Mutating a minibinder against a peptidase C51 domain

The target is a peptidase C51 domain-containing protein from Sphingobacteriaceae.

Target sequence: MKRYASSGVRERIVYIAVHEIGVREATGHNDGKRVEEYLAYTGLGKGHAWCAAFASWCYGQAGLAAPRNAWSPALFPMARRYTAQQIRQGTVRQADLFAIYSSSLQRINHVGMVLKKEGNWIVTVEGNVDNRVLCKRRPLATIYAFSNWLD

Starting binder sequence: DDEEEQSEELLLFSILLDAARSLLRDSPNSSPEIQRAIRRLIRKIERAKRNAAKGDPDSSEALIDLVAEFVRLKDESRSQ

All structures and outcomes described here are computed predictions, and none comes from an experiment.

1. What does A19S do in the binder's first helix, where alanine packs against target H19? Result: The variant is a poorer predicted binder than the starting design, which remains the parent sequence. Serine only grazes target H19, and binder D18 loses its hydrogen bond to target Y15 and its packing on target H19. A hydroxyl probably suits this spot less well than a plain methyl group.

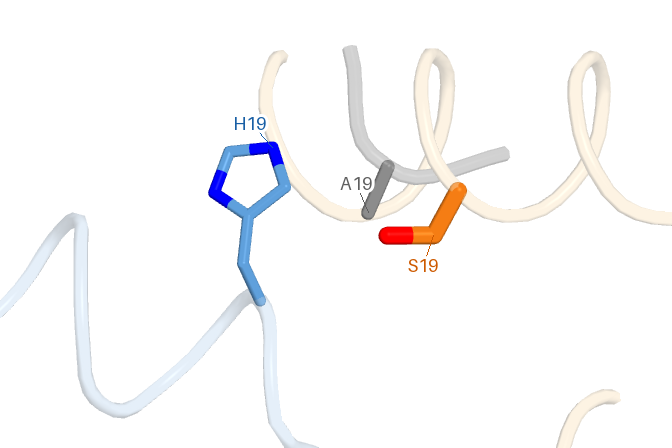
Binder A19S beside target H19, with the old side chain gray, the new one orange and target residues blue. The close-ups each come from a single predicted structure, whose polar contacts are dashed; the text goes by what most predictions agree on, which may be fewer bonds.

2. How does E8N/A19L fare, given that binder E8 rests on target Q94 and binder A19 on target H19? Result: The calculation strongly disfavors it and finds no reliable placement for the binder. Leucine may crowd the histidine, or the shorter, uncharged asparagine may be a poor substitute for glutamate, but the two effects cannot be separated.

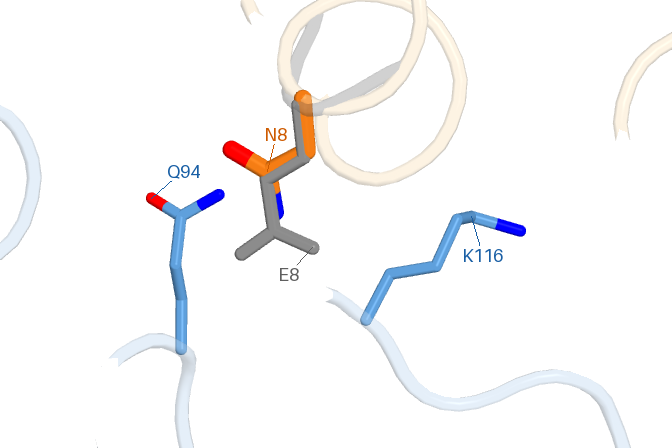
Binder E8N near target Q94 and K116, with the variant laid onto the earlier design's pose.

3. What follows from V71G, which removes a side chain in the binder's third helix that packs on target G22? Result: Predicted affinity is much higher, and this variant becomes the parent sequence. Glycine only brushes target I21 and G22, and some packing is lost, including that of binder I64 on target C135 and K136. However, binder E4 gains a salt bridge to target K117, while binder E5 packs on that lysine and hydrogen-bonds to the backbone of target G119. Removing bulk next to the target loop may let the whole binder settle differently.

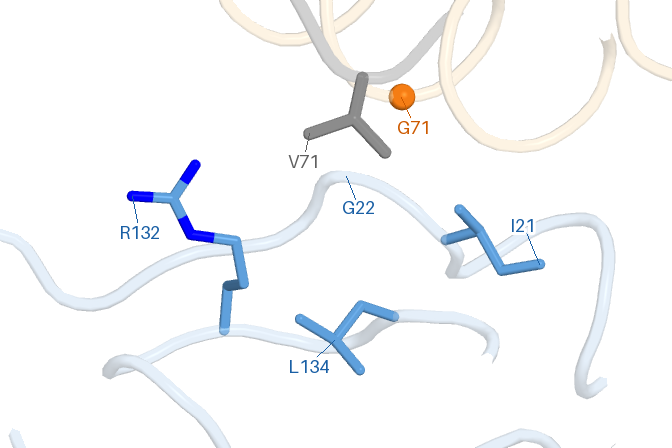
Binder V71G with target I21, G22, R132 and L134.

4. What is the effect of L11F, where the binder's first-helix leucine lies against target E11? Result: The modelled interface deteriorates, so the mutation is dropped. The ring reaches target V14 and Q94 as well as E11, but binder E8 loses its packing on target Q94 and its hydrogen bond to the backbone of target K117. The ring's new contacts may come at the expense of that neighbor.

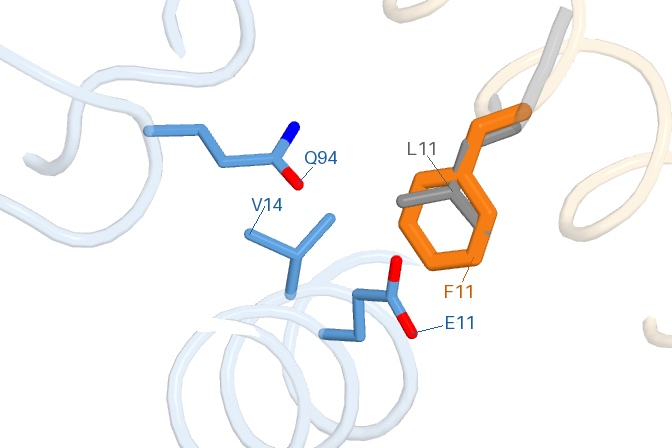
Binder L11F with target E11, V14 and Q94.

5. What about L12Y, at the next position, where the binder's leucine packs on L115 and K116 of a target strand? Result: The variant is predicted to bind far worse, and its position on the target becomes uncertain. A long, rigid ring with a polar tip is probably a poor fit for a space that suits leucine.

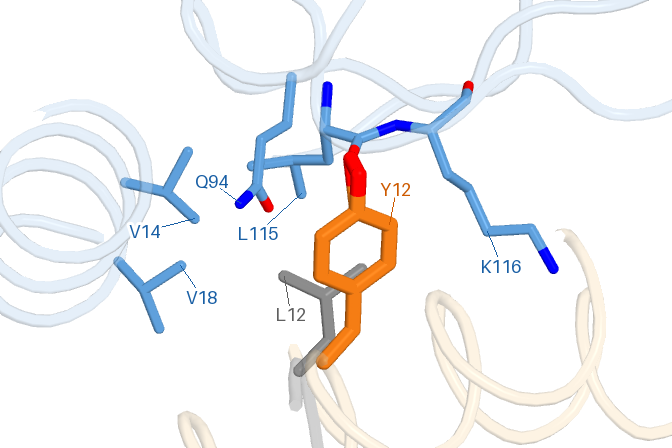
Binder L12Y with target V14, V18, Q94, L115 and K116.

6. How does the binder respond to I15V, which shortens a first-helix residue lying on V14, Y15 and V18 of a target helix? Result: Predicted affinity is lower, and isoleucine stays. Valine keeps target Y15 and V18 but no longer reaches V14, while binder E8 gains a salt bridge to target K117. The lost hydrophobic contact may account for the cost in this parent sequence.

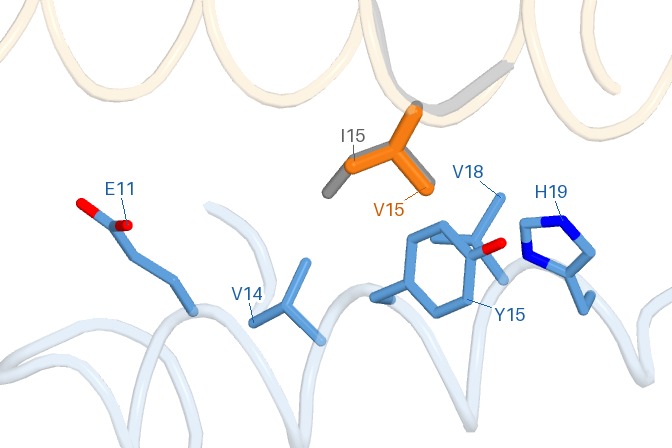
Binder I15V with target E11, V14, Y15, V18 and H19.

7. What comes of I64L/D75E in the third helix, where binder I64 now packs on target V123 and R137, and binder D75 packs and forms a salt bridge with target R24? Result: This is a better predicted binder, and both mutations join V71G in the parent sequence. Leucine retains only the contact with target R137. Glutamate pairs with both target R24 and R132 and packs on G22 and R24. Binder K74 also gains packing on target G22 and a hydrogen bond to the backbone of target I21. Glutamate's longer reach toward the arginines is a plausible explanation, though neither mutation is tested alone.

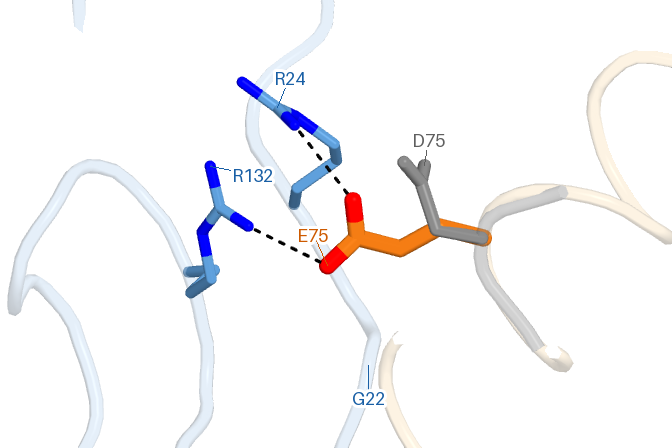
Binder D75E with target G22, R24 and R132.

8. What happens with E4G/F70I, when binder E4 now only skims target R93 and K117, and binder F70, in the third helix, packs on target I21? Result: The modelled interface deteriorates sharply, and the pair is discarded. Neither new residue keeps a stable contact with the target, and binder K74 and E75 both lose their packing on target G22. Losing the ring may loosen this end of the interface, although glycine could also weaken the first helix.

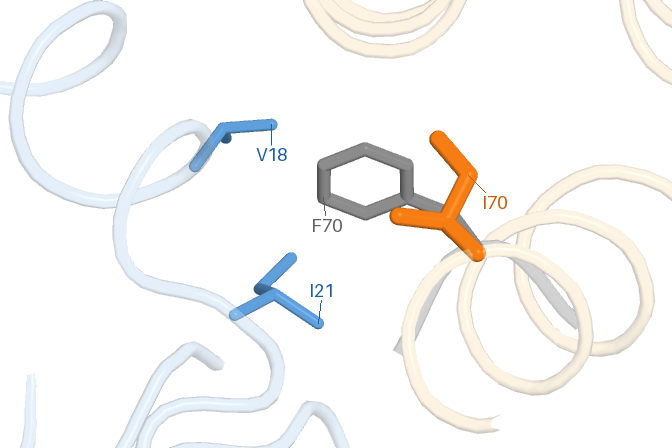
Binder F70I with target V18 and I21.

9. What does F70S do on its own, replacing the binder's ring against target I21 with a small polar group? Result: It is a much poorer predicted binder, with no dependable binding pose. This single mutation suggests that the large hydrophobic surface of phenylalanine is an important anchor on the target loop.

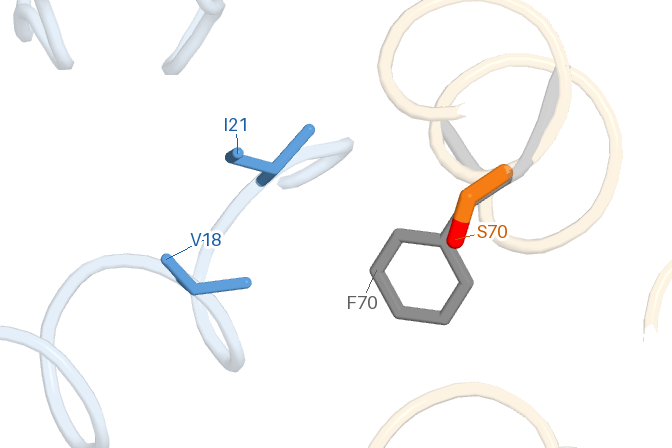
Binder F70S near target V18 and I21, with the variant laid onto the earlier design's pose.

10. How is L11I/G71E judged, with binder L11 packing on target E11 and binder G71 in glancing contact with target I21 and G22? Result: It is heavily disfavored by the calculation, which cannot settle on a pose. Glutamate puts bulk and charge where removing valine helps, so crowding is a reasonable guess. The altered branching at binder position 11 may contribute too.

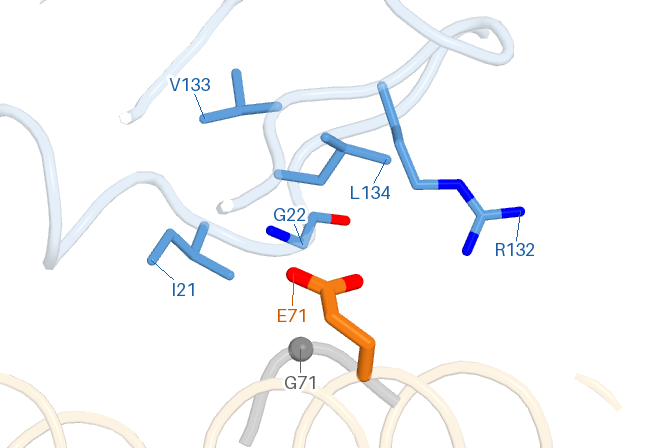
Binder G71E with target I21, G22, R132, V133 and L134.

11. Where does S14A/I15V lead, when binder S14 has no lasting target contact and binder I15 lies on target V14, Y15 and V18? Result: Predicted affinity is essentially unchanged, and the parent sequence is kept. Alanine also stays clear of the target, and valine again lets go of target V14. Binder E8 gains a salt bridge to target K117 and a backbone hydrogen bond with target Q94. This variant alone cannot show whether alanine compensates for valine.

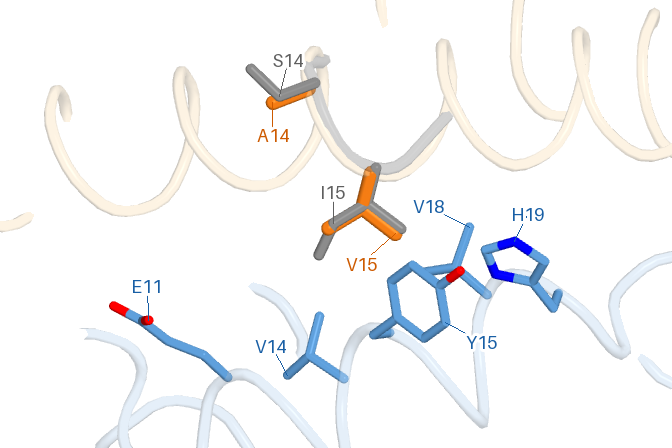
Binder I15V and S14A with target E11, V14, Y15, V18 and H19.

12. What is the outcome of A19S/F70R, which alters the binder residues resting on target H19 and I21, respectively? Result: The variant is predicted to bind much worse. Serine still packs on target H19, arginine hydrogen-bonds to the backbone of target H19 and I21, and binder E8 pairs with target K117. However, binder K74 loses its hydrogen bond to target I21. Polar contacts probably cannot replace the ring's packing, though A19S, unfavorable alone in the starting design, may share the blame.

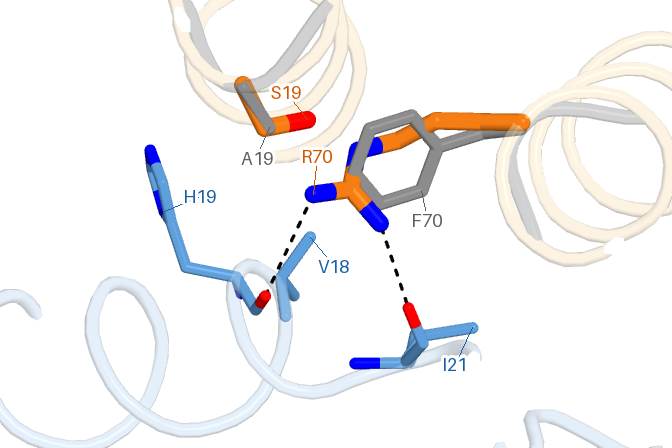
Binder F70R and A19S with target V18, H19 and I21.

13. What does E4R/L11F bring, reversing the charge of a binder residue that skims target R93 and K117 and enlarging the one on target E11? Result: The calculation rates it about level with the parent sequence, which stays. Arginine makes only faint contact with target G90, V92 and R93. Phenylalanine adds packing on target V14, while binder E8 again loses its hydrogen bond to the backbone of target K117. The contacts do not explain why the earlier cost of L11F is absent.

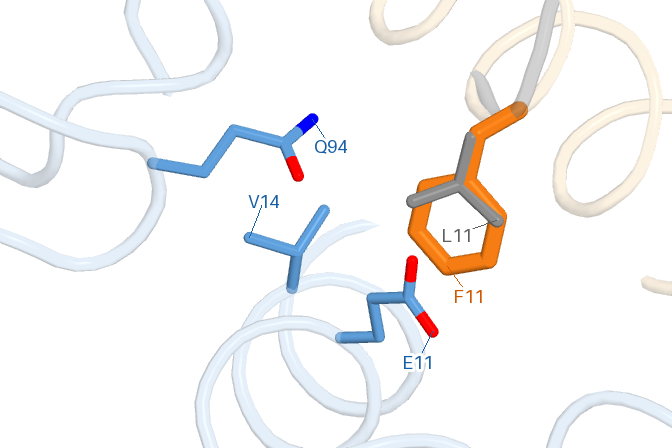
Binder L11F with target E11, V14 and Q94.

14. Does anything change with N29G, in a binder loop position that has no regular contact with the target? Result: Predicted binding is about the same, and the mutation is not kept. Glycine makes no lasting contact either, although binder K74 picks up packing on target I21. The position is probably too far from the interface to matter much.

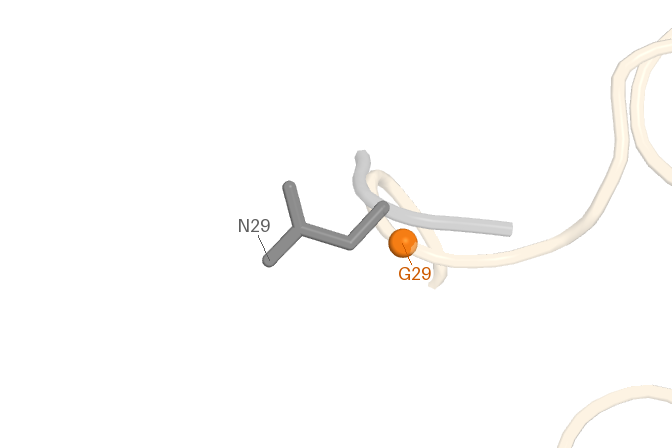
Binder N29G, with no target residue close enough to be drawn.

15. How does I15V alone behave in the current parent sequence, where binder I15 still covers target V14, Y15 and V18? Result: The modelled interface is about as good as before, so isoleucine is retained. The contacts shift as in variant 6, with target V14 released and binder E8 pairing with target K117. Valine is therefore tolerated here without S14A. Perhaps the I64L/D75E background makes the lost contact less important.

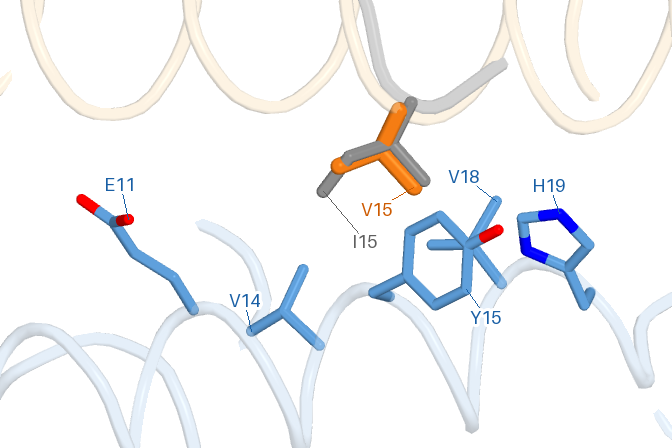
Binder I15V with target E11, V14, Y15, V18 and H19.

16. What does L11F/I15V do, enlarging the binder residue on target E11 while shrinking the one on target V14, Y15 and V18? Result: It is neither favored nor disfavored, and the parent sequence stands. Phenylalanine keeps target E11 and takes up the V14 contact that valine gives up. This need not be compensation, since I15V is already neutral alone in this background.

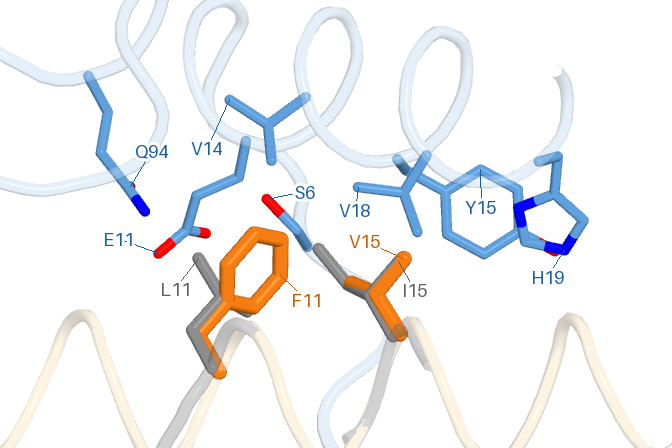
Binder I15V and L11F with target S6, E11, V14, Y15, V18, H19 and Q94.

17. And what of I15V/V67A, which trims both binder I15, on target V14, Y15 and V18, and binder V67, a third-helix residue on target I21 and C135? Result: Predicted affinity hardly moves, and neither mutation is adopted. Valine loses target V14, alanine keeps only target C135, and binder E8 loses its hydrogen bond to the backbone of target K117. Meanwhile, binder L16 reaches target V18, and binder L64 reaches target C135 and K136. These neighbors may make up for the smaller side chains.

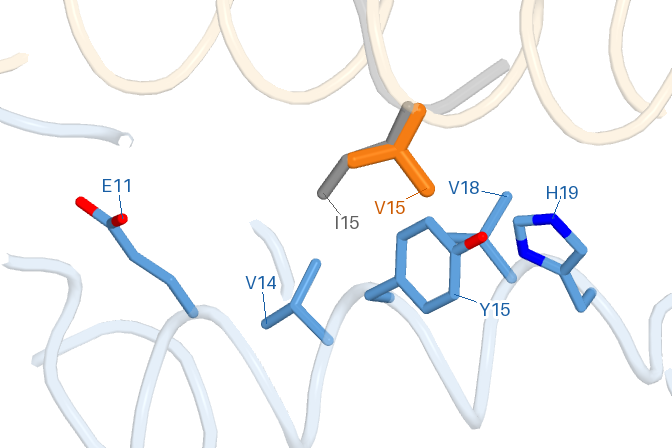
Binder I15V with target E11, V14, Y15, V18 and H19.

The best design overall is variant 7, carrying I64L/V71G/D75E. It is a far better predicted binder than the starting design, and its interface is modelled with confidence.

Final binder sequence: DDEEEQSEELLLFSILLDAARSLLRDSPNSSPEIQRAIRRLIRKIERAKRNAAKGDPDSSEALLDLVAEFGRLKEESRSQ

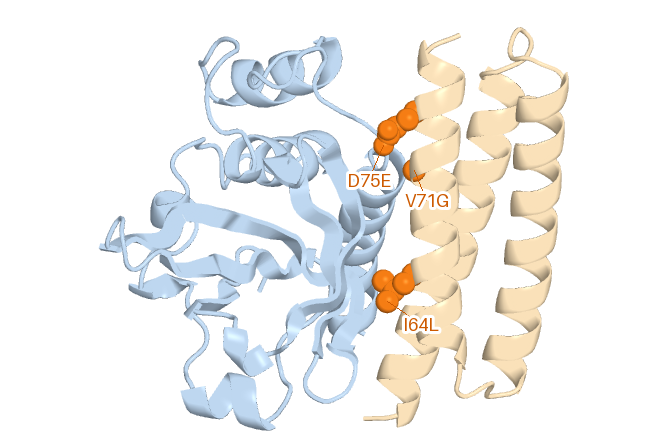
The final complex, with the target pale blue, the binder pale orange and the side chains that differ from the start as orange spheres.

What does this target want from a binder? Along the binder's first helix, the predictions favor modest nonpolar side chains: leucine at 11 against target E11, leucine at 12 against target L115 and K116, isoleucine at 15 on target V14, Y15 and V18, and alanine at 19 against target H19. Binder E5, E8 and E9 lie along target K116 and K117, and binder D18 hydrogen-bonds to target Y15 and H19, though none of these acidic residues is tested alone.

In the third helix, the predictions favor phenylalanine at 70 on target I21 and glycine at 71 beside target G22. They also favor leucine at 64 on target R137 together with glutamate at 75, which reaches target R24 and R132. Binder K74 bonds to the backbone of target H19 and I21, binder S60 bonds to target E118, and binder V67 adds packing on target I21 and C135, with alanine tolerated there alongside I15V.

The calculations argue against tyrosine at binder position 12, serine at 19 or 70, and valine at 71. Leucine at 19, isoleucine or arginine at 70, and glutamate at 71 are also suspect, although each appears only with a second mutation. L11F and I15V are neutral at best, so the predictions give no reason to adopt them.